The binder covered a surface formed mainly by β-strands of a lipocalin-like domain-containing protein from Flavobacterium, where nonpolar side chains lay among glutamines, glutamates and lysines. The starting design was an 89-residue minibinder. All structures and binding changes described here were computed, not measured.

Target sequence: MKYIFIIPTLIFVVSCKNAEPKIEPKELIGSWKMRDVIDQTGQNATEKTTFYKDSVVVEMFANKKLAQRFSTQYKFDTVKNVIHYEFEKQKLNLKILKLTKSEMEVQSPTEKKPIRLIRAE

Starting binder sequence: QILRRYRKFIFLELEGGEIIFAGRAEAEDGTVYLVYFSSADPDGKFNPVPFASKKEAEEIWKKLVEIAKKNSDEALKYLEEVVEKLRSQ

Co-folded model of the target and the binder:
């Protein structure tokens, strides 16, 4: 968020319901796939993320062929439900908004819209 | 969500089946970076290279995409020439 301070009179309501939904680290384990996107030359592309106990592997596919693979360590903040990992010296802090057996919805601070991931094999 | 970070990206499928990723990203200070996975670096490290300006970034990226639509091996050759030029500054 940029430092555009608009209002000294801004009022917000904080909901003080229960703490964040409880997500156990084991629920993250496995592979999750984002919706396919199109690259600048029209090729179909996707990204698969696989969580292990302490590491995460990200694989990029172009036209269903493996194009790149990266791995790194991650930490899961079970209080705030945030996944922390680093890629290319950049910290990624993904807030989990929804987690079911088949679906994960995450919010990156650099994106306006949440990203929906579907559990993959 | 790495693909979403590179608002513009391409994949180059080379003769022989190897696939090269090339992307461009903008840092918070407005600097535009070119990133690609070199086949000479099998560990998959990205080595971002800054463009001198946003105008240069747009011109080079447009040309790269135009070449890539016709011939991926030539696009990689152009990409590597650009990276070498940018790093020599």
């Amino acid at each position: 968020m940029k430092y555009i301070f608009i209002i000294p009179t801004l009022i917000f309501v904080v909901s003080c319901k229960n703490a964040e939904p409880k997500i156990e680290p084991k629920e993250l384990i496995g592979s999750w796939k984002m919706r396919d996107v199109i690259d600048q030359t029209g090729q179909n592309a996707t990204e698969k993320t696989t969580f292990y106990k302490d590491s995460v592997v990200v694989e990029m596919f172009a036209n269903k062929k493996l194009a790149q693979r990266f791995s790194t360590q991650y930490k899961f903040d079970t209080v705030k439900n945030v996944i922390h990992y680093e890629f290319e010296k950049q910290k990624l802090n993904l807030k989990i908004l929804k987690l079911t057996k088949s679906e994960m919805e995450v919010q990156s601070p650099t994106e306006k819209k949440p990203i929906r991931l579907i559990r993959a094999e | 969500q790495i693909l979403r970070r590179y608002r513009k990206f391409i994949f180059l499928e080379l003769e022989g089946g190897e696939i090269i990723f090339a992307g461009r990203a903008e840092a918070e200070d407005g600097t535009v970076y070119l990133v690609y996975f070199s086949s000479a670096d099998p560990d998959g490290k990205f080595n971002p290279v800054p463009f001198a300006s946003k105008k240069e970034a747009e011109e080079i990226w447009k040309k790269l995409v135009e070449i890539a639509k016709k011939n991926s091996d030539e696009a990689l050759k152009y990409l590597e020439e650009v990276v070498e030029k940018l790093r020599s500054q």

The binder's N-terminal loop lay against target Glu47, Met60, Phe87 and Ile115. Its first strand ran alongside target Asp39 to Gln43, and a later loop reached target Phe70 and Glu88. Each candidate was made by substitution in the best binder so far, called the working design.

## Candidate 1: K45H

K45H replaced a loop lysine that had no persistent contact with the target. Following this substitution, the target was predicted to be bound about as well as before. His45 only grazed target Glu88, which suggested that the position contributed little. The starting sequence remained the working design.

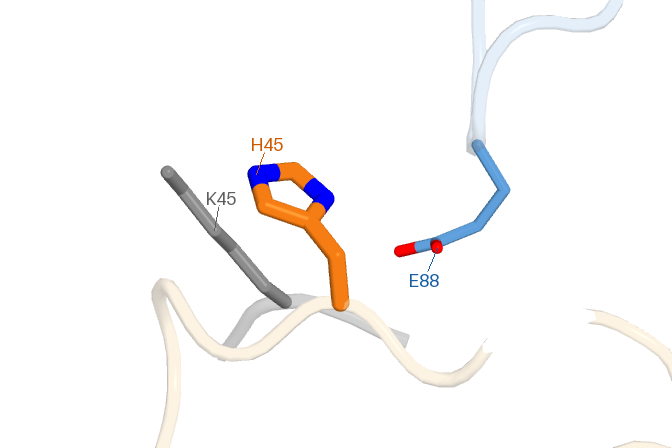
K45H beside target Glu88, with the old side chain in gray, the new one in orange and target residues in blue. Each close-up shows one of several predicted models, with close polar atoms joined by dashes; the discussion ignores those that don't recur across predictions.

## Candidate 2: Q1A+P48F

Binder Gln1 had rested on target Ile115 and Leu117, while Pro48, in the fourth strand, had no lasting partner. The computed verdict on Q1A+P48F was that it strongly stabilized binding, and it became the working design.

Ala1 kept the contact with target Ile115, and Phe48 lay against target Glu88 and Gln90. Hydrogen bonds also appeared from binder Tyr6 to target Gln90 and from binder Asp41 to target Gln68. The ring may have covered more surface while alanine eased the fit of the terminus, but neither could be credited alone.

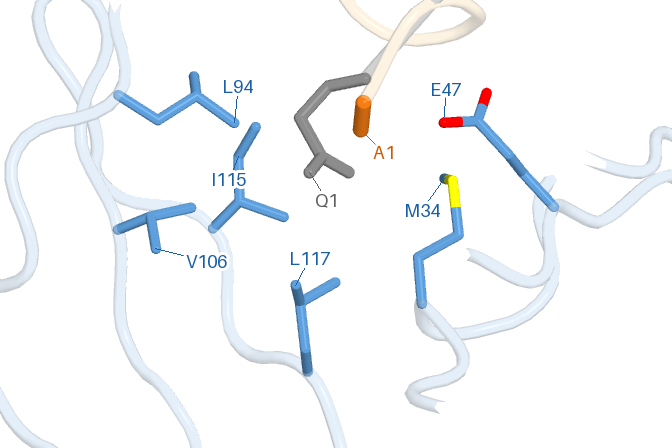
Q1A near target Glu47, Ile115 and Leu117.

## Candidate 3: L3F

Binder Leu3 had touched target Met34, Thr46 and Met60, with a backbone hydrogen bond to Glu47. The binder bearing L3F was predicted to stick less well than the working design. Phe3 kept that bond and reached target Val37 and Ala45, but binder Phe48 left target Gln90. The larger ring probably fitted at some cost to the surrounding interface.

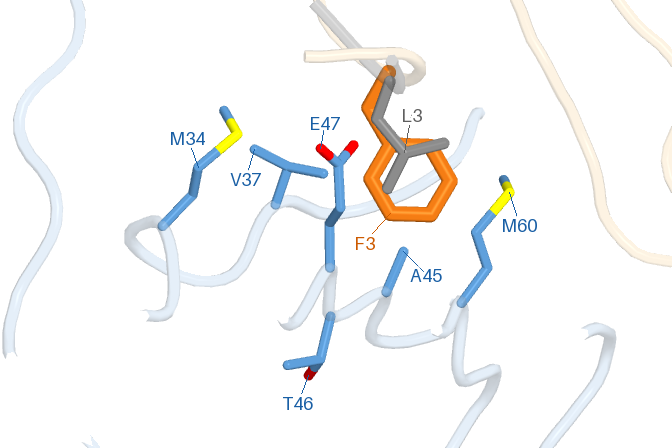
L3F among target Val37, Ala45, Glu47 and Met60.

## Candidate 4: L3Q

L3Q put a polar amide in place of the same leucine, next to target Met34 and Met60. This binder was modelled as binding far more loosely. Gln3 found no stable contact, the binder shifted, and its Ile2 lost the backbone hydrogen bond to target Glu47. A nonpolar side chain of leucine's size seemed to anchor this loop best.

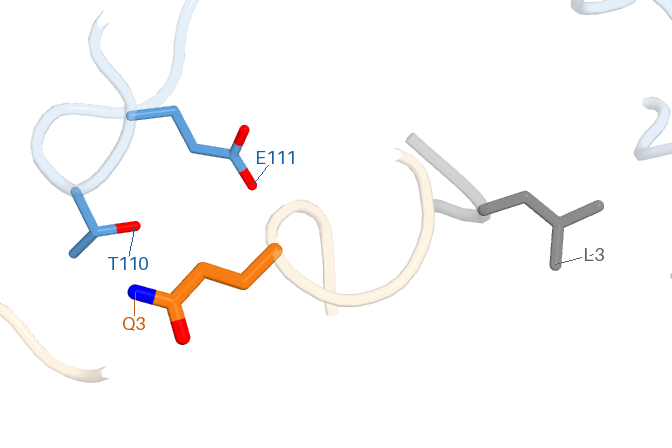
L3Q near target Thr110 and Glu111, with the old binder overlaid on the new pose.

## Candidate 5: E13L+V65E

Binder Glu13, in the first strand, had formed a salt bridge with target Lys65, and the helix residue Val65 had touched target Gln40. With E13L+V65E, the complex was expected to form far less readily. The pose moved, Leu13 met target Gln43 and Asn63, and binder Glu65 stayed against target Gln40. Losing the salt bridge was a plausible cause, though the new helix charge may also have mattered.

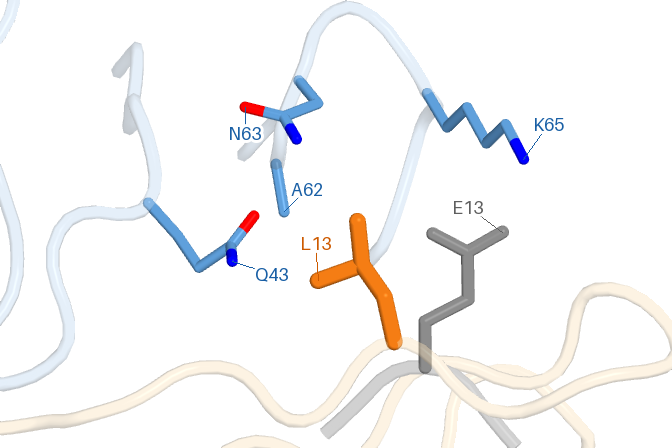
E13L beside target Gln43, Asn63 and Lys65.

## Candidate 6: A1I

A1I enlarged the terminal alanine that rested on target Ile115. Following the change, the target was predicted to be bound less well. Ile1 added target Leu94 and a backbone hydrogen bond to Glu47, yet binder Phe37, Asp41 and Phe48 each lost a contact. Bulk at the terminus may have disturbed the seating of distant residues.

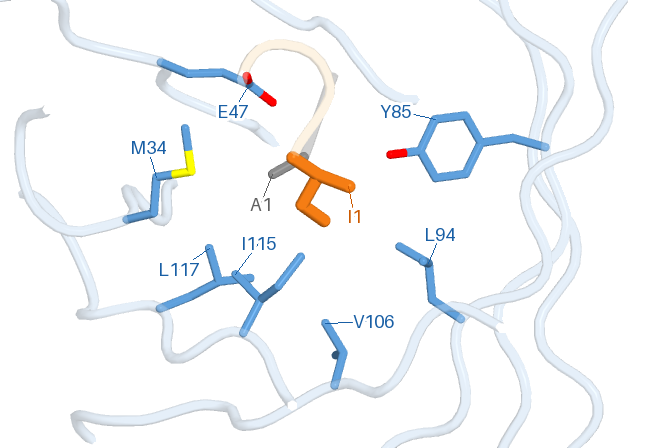
A1I among target Glu47, Leu94 and Ile115.

## Candidate 7: R5Y+F9V

Binder Arg5 had leaned on target Gln90. Phe9, in the first strand, had covered target Val37, Asp39 and Ala45 while pairing backbones with Gln40. R5Y+F9V was computed to be strongly destabilizing for binding. In a shifted pose, Tyr5 met target Ile115, and Val9 merely brushed target Asp39 and Gln40. Removing the ring probably loosened the strand pairing, although its effect was not isolated.

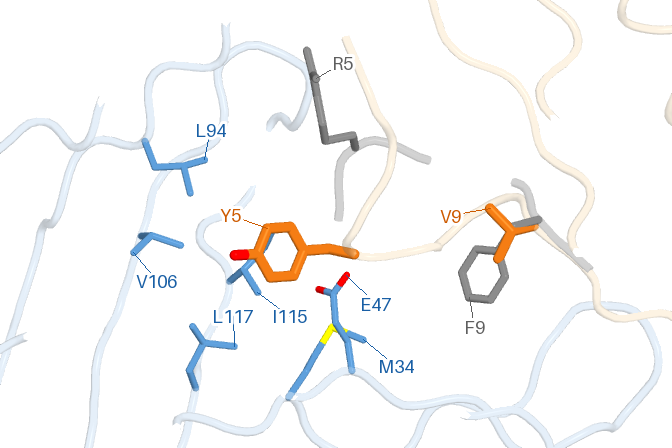
R5Y+F9V with target Met34, Glu47 and Ile115, the old binder overlaid on the new pose.

## Candidate 8: K8D+G44L

Binder Lys8 had lain against target Gln40, and the loop residue Gly44 had skimmed target Gln68 and Phe70. The binder bearing K8D+G44L was predicted to adhere far less well. Asp8 hydrogen-bonded to target Gln40, but Leu44 gained no real packing, and binder Tyr6 and Ser38 lost their hydrogen bonds to the target. The loop may have needed glycine's flexibility, or the charge reversal may have been costly.

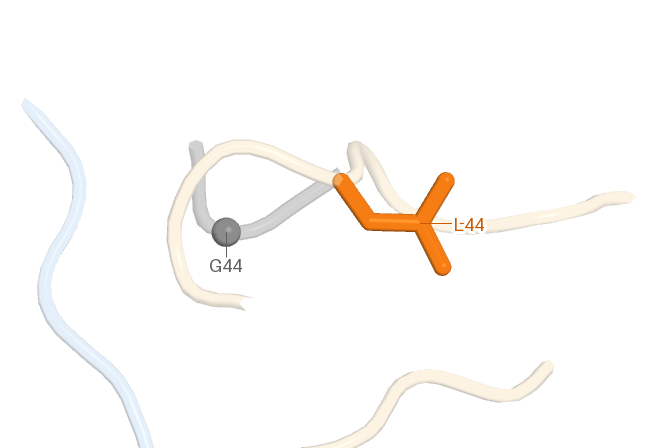
G44L, with the old binder overlaid on the new pose and no target residue near enough to draw.

## Candidate 9: R5H+F9S

R5H+F9S replaced the arginine beside target Gln90 and the ring over target Val37, Asp39 and Ala45. Modelled binding was looser than for the working design. His5 hydrogen-bonded to target Gln90 and touched Leu92, whereas Ser9 scarcely reached the target, and binder Lys8 and Ile10 came away from target Gln40. Again, a small residue at position 9 seemed to support the strand poorly, though the histidine's share was unknown.

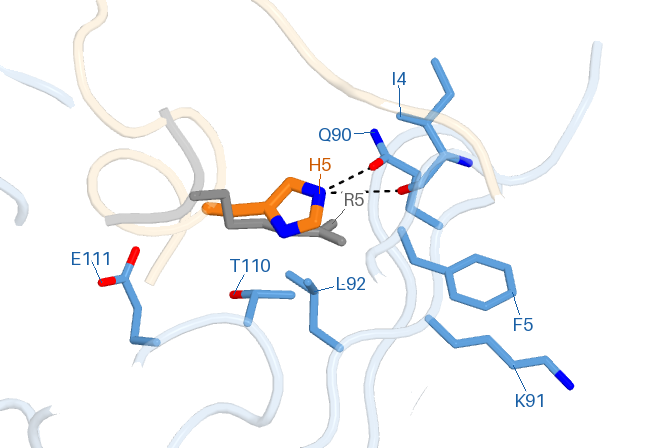
R5H near target Gln90, Lys91 and Leu92.

## Candidate 10: F46M

The binder's loop residue Phe46 had contacted target Phe70, Glu88 and Gln90. With F46M, the complex was expected to form less readily. Met46 touched target Phe87 and Glu88 but not Phe70. The flexible chain apparently gave up aromatic packing without supplying an equivalent interaction.

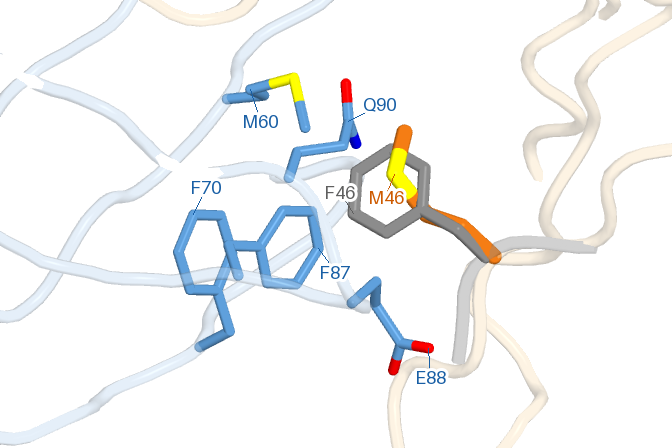
F46M among target Phe70, Phe87 and Glu88.

## Candidate 11: F11L+F46T

Binder Phe11 had covered target Ala45, Ala62 and Ala67, with backbone hydrogen bonds to Asp39 and Gln43. Binder Phe46 had met target Phe70, Glu88 and Gln90. Following F11L+F46T, the target was predicted to be bound about equally well, and the working design was retained.

Leu11 preserved the backbone bonds, while Thr46 hydrogen-bonded to target Gln68 and Glu88. These polar bonds may have compensated for the missing ring in a way methionine could not, although the paired substitutions might have masked each other's effects.

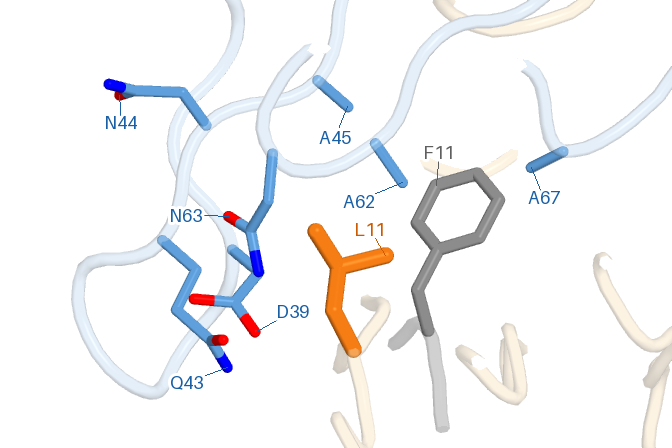
F11L beside target Asp39, Gln43 and Ala62.

## Candidate 12: A1E

A1E placed an acid where alanine had touched target Ile115. The computed verdict was destabilizing for binding. Glu1 left that contact and only brushed target Glu47 and Leu94. A carboxylate was probably ill suited to a largely nonpolar site that already had a glutamate nearby.

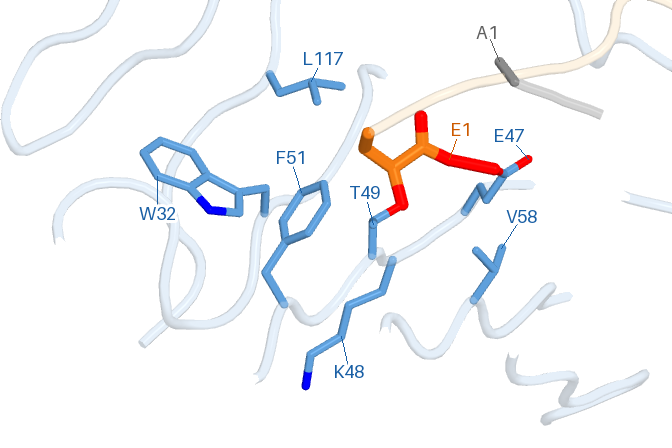
A1E near target Trp32, Glu47 and Leu117, with the old binder overlaid on the new pose.

## Candidate 13: E13W

E13W changed only the glutamate paired with target Lys65. The binder bearing it was predicted to stick less well. Trp13 hydrogen-bonded to target Gln43 and spread over Ala62, Asn63 and Lys65. With contacts elsewhere unchanged, the result suggested that the salt bridge was worth more than the added surface.

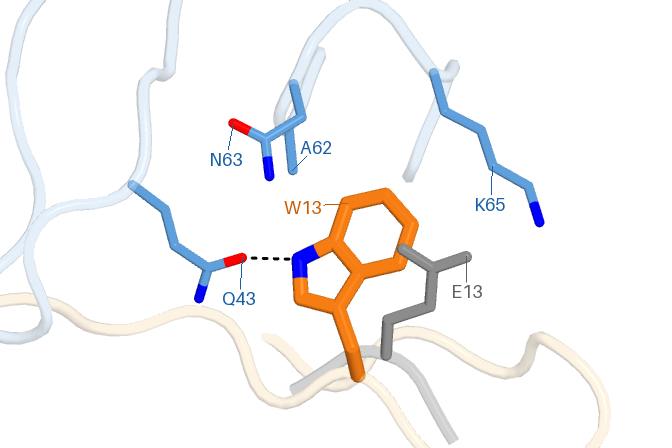
E13W against target Gln43, Ala62, Asn63 and Lys65.

## Candidate 14: I19M

Binder Ile19, in the second strand, had sat on target Ala67. For I19M, the prediction was looser binding. Met19 extended to target Ala62 and Lys65 as well, while binder Asp41 lost its backbone hydrogen bond to target Gln68. These contacts did not clearly explain the decline.

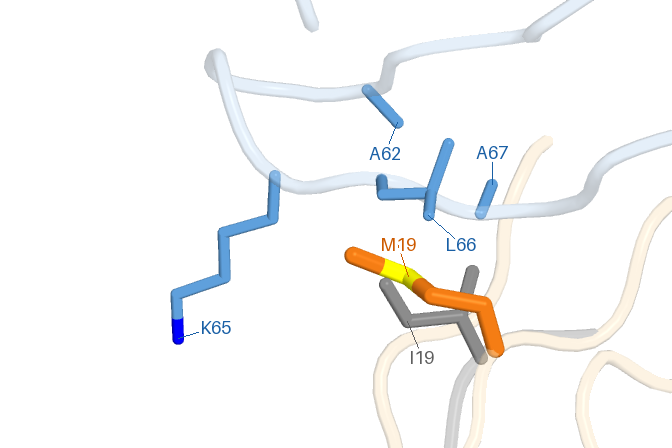
I19M near target Ala62, Lys65 and Ala67.

## Candidate 15: L3Y+A68K

Binder Leu3 had nestled against target Met34, Thr46 and Met60, and Ala68, in the helix, had just reached target Thr41. With L3Y+A68K, the complex was expected to form less readily. Tyr3 made broader contact and hydrogen-bonded to the backbone of target Phe61, and Lys68 settled on target Thr41. However, binder Tyr6 lost its bond to target Gln90. As with L3F, a ring may have been too bulky, though the lysine could have contributed.

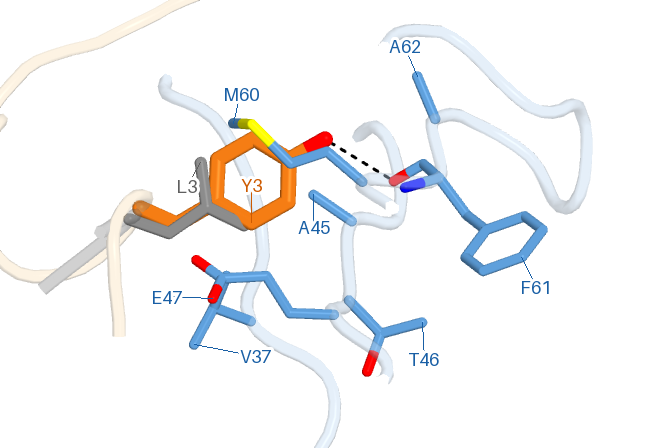
L3Y among target Val37, Glu47, Met60 and Phe61.

## Candidate 16: A1L+S38N

Binder Ala1 had touched target Ile115, and Ser38, in the third strand, had made a backbone hydrogen bond to target Gln68. Following A1L+S38N, the target was predicted to be bound far less well. Leu1 still met target Ile115, but Asn38 had no steady partner, and binder Phe37 and Asp41 lost contacts with target Phe70 and Gln68, respectively. A1I had produced those same neighboring losses, so either substitution could have been responsible.

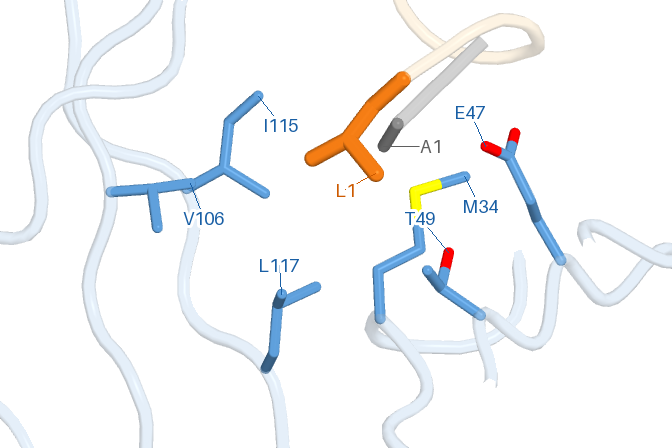
A1L near target Met34, Ile115 and Leu117.

## Candidate 17: I2L

Binder Ile2 had lain against target Val58, Met60 and Phe87, with a backbone hydrogen bond to Glu47. I2L was computed to be stabilizing for binding and joined Q1A+P48F in the working design.

Leu2 exchanged target Val58 for Gln90 and Leu92 while keeping its other partners, and binder Phe46 gained target Met60 and Phe87. Leucine matches isoleucine in size but branches one carbon farther from the backbone. That shape probably let both loops close more snugly around the nonpolar patch.

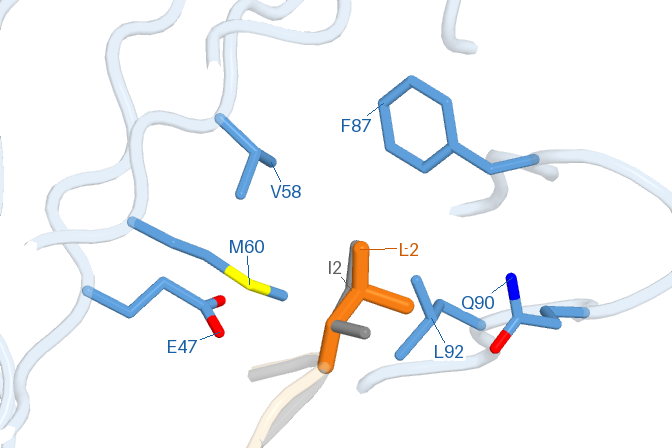
I2L among target Val58, Met60, Phe87, Gln90 and Leu92.

## Candidate 18: F11L+L12Y

In the new working design, Phe11 had covered target Ala45, Ala62 and Ala67, while Leu12 had only grazed target Gln43. With F11L+L12Y, modelled binding was far looser. Leu11 kept its backbone bonds but left target Ala67, Tyr12 remained peripheral, and binder Leu2 lost target Gln90 and Leu92. Because F11L had been tolerated alongside F46T, the tyrosine or the different sequence background may have accounted for the loss.

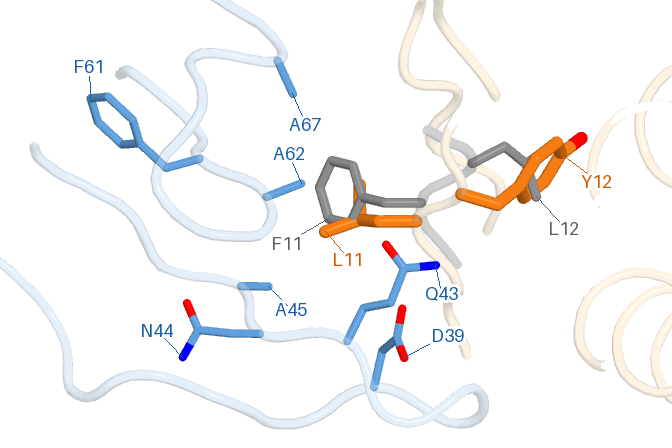
F11L+L12Y near target Asp39, Gln43, Ala45, Ala62 and Ala67.

## What the target wanted from a binder

The best design was candidate 17, carrying Q1A+I2L+P48F. It was predicted to bind far better than the start, and its interface was modelled with confidence.

Final binder sequence: ALLRRYRKFIFLELEGGEIIFAGRAEAEDGTVYLVYFSSADPDGKFNFVPFASKKEAEEIWKKLVEIAKKNSDEALKYLEEVVEKLRSQ

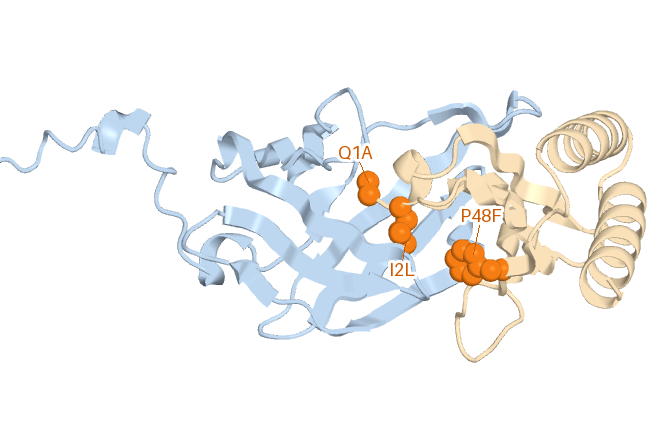
The final complex, with the target in pale blue, the binder in pale orange and the side chains changed by Q1A+I2L+P48F as orange spheres.

In the binder's N-terminal loop, the predictions favored a small alanine at position 1 and leucines at positions 2 and 3, which packed around target Met60 and made backbone hydrogen bonds to target Glu47. Along the first strand, they favored keeping Phe9 over target Val37 and Ala45, the backbone bonds at positions 9 and 11, and an acid at position 13 facing target Lys65. On the other side of the site, the preferred binder placed rings at positions 46 and 48 near target Phe87, Glu88 and Gln90, although a hydrogen-bonding threonine at 46 was tolerated together with F11L.

The predictions disfavored bulk or negative charge at binder position 1, aromatic or polar side chains at position 3, loss of the salt bridge at 13, and methionine at 19 or 46. Small residues at position 9 also fared poorly, though only paired substitutions tested them. Larger side chains often touched more of the target while lowering predicted binding, so the favored residue was generally one that fitted its own site and left the rest of the interface seated.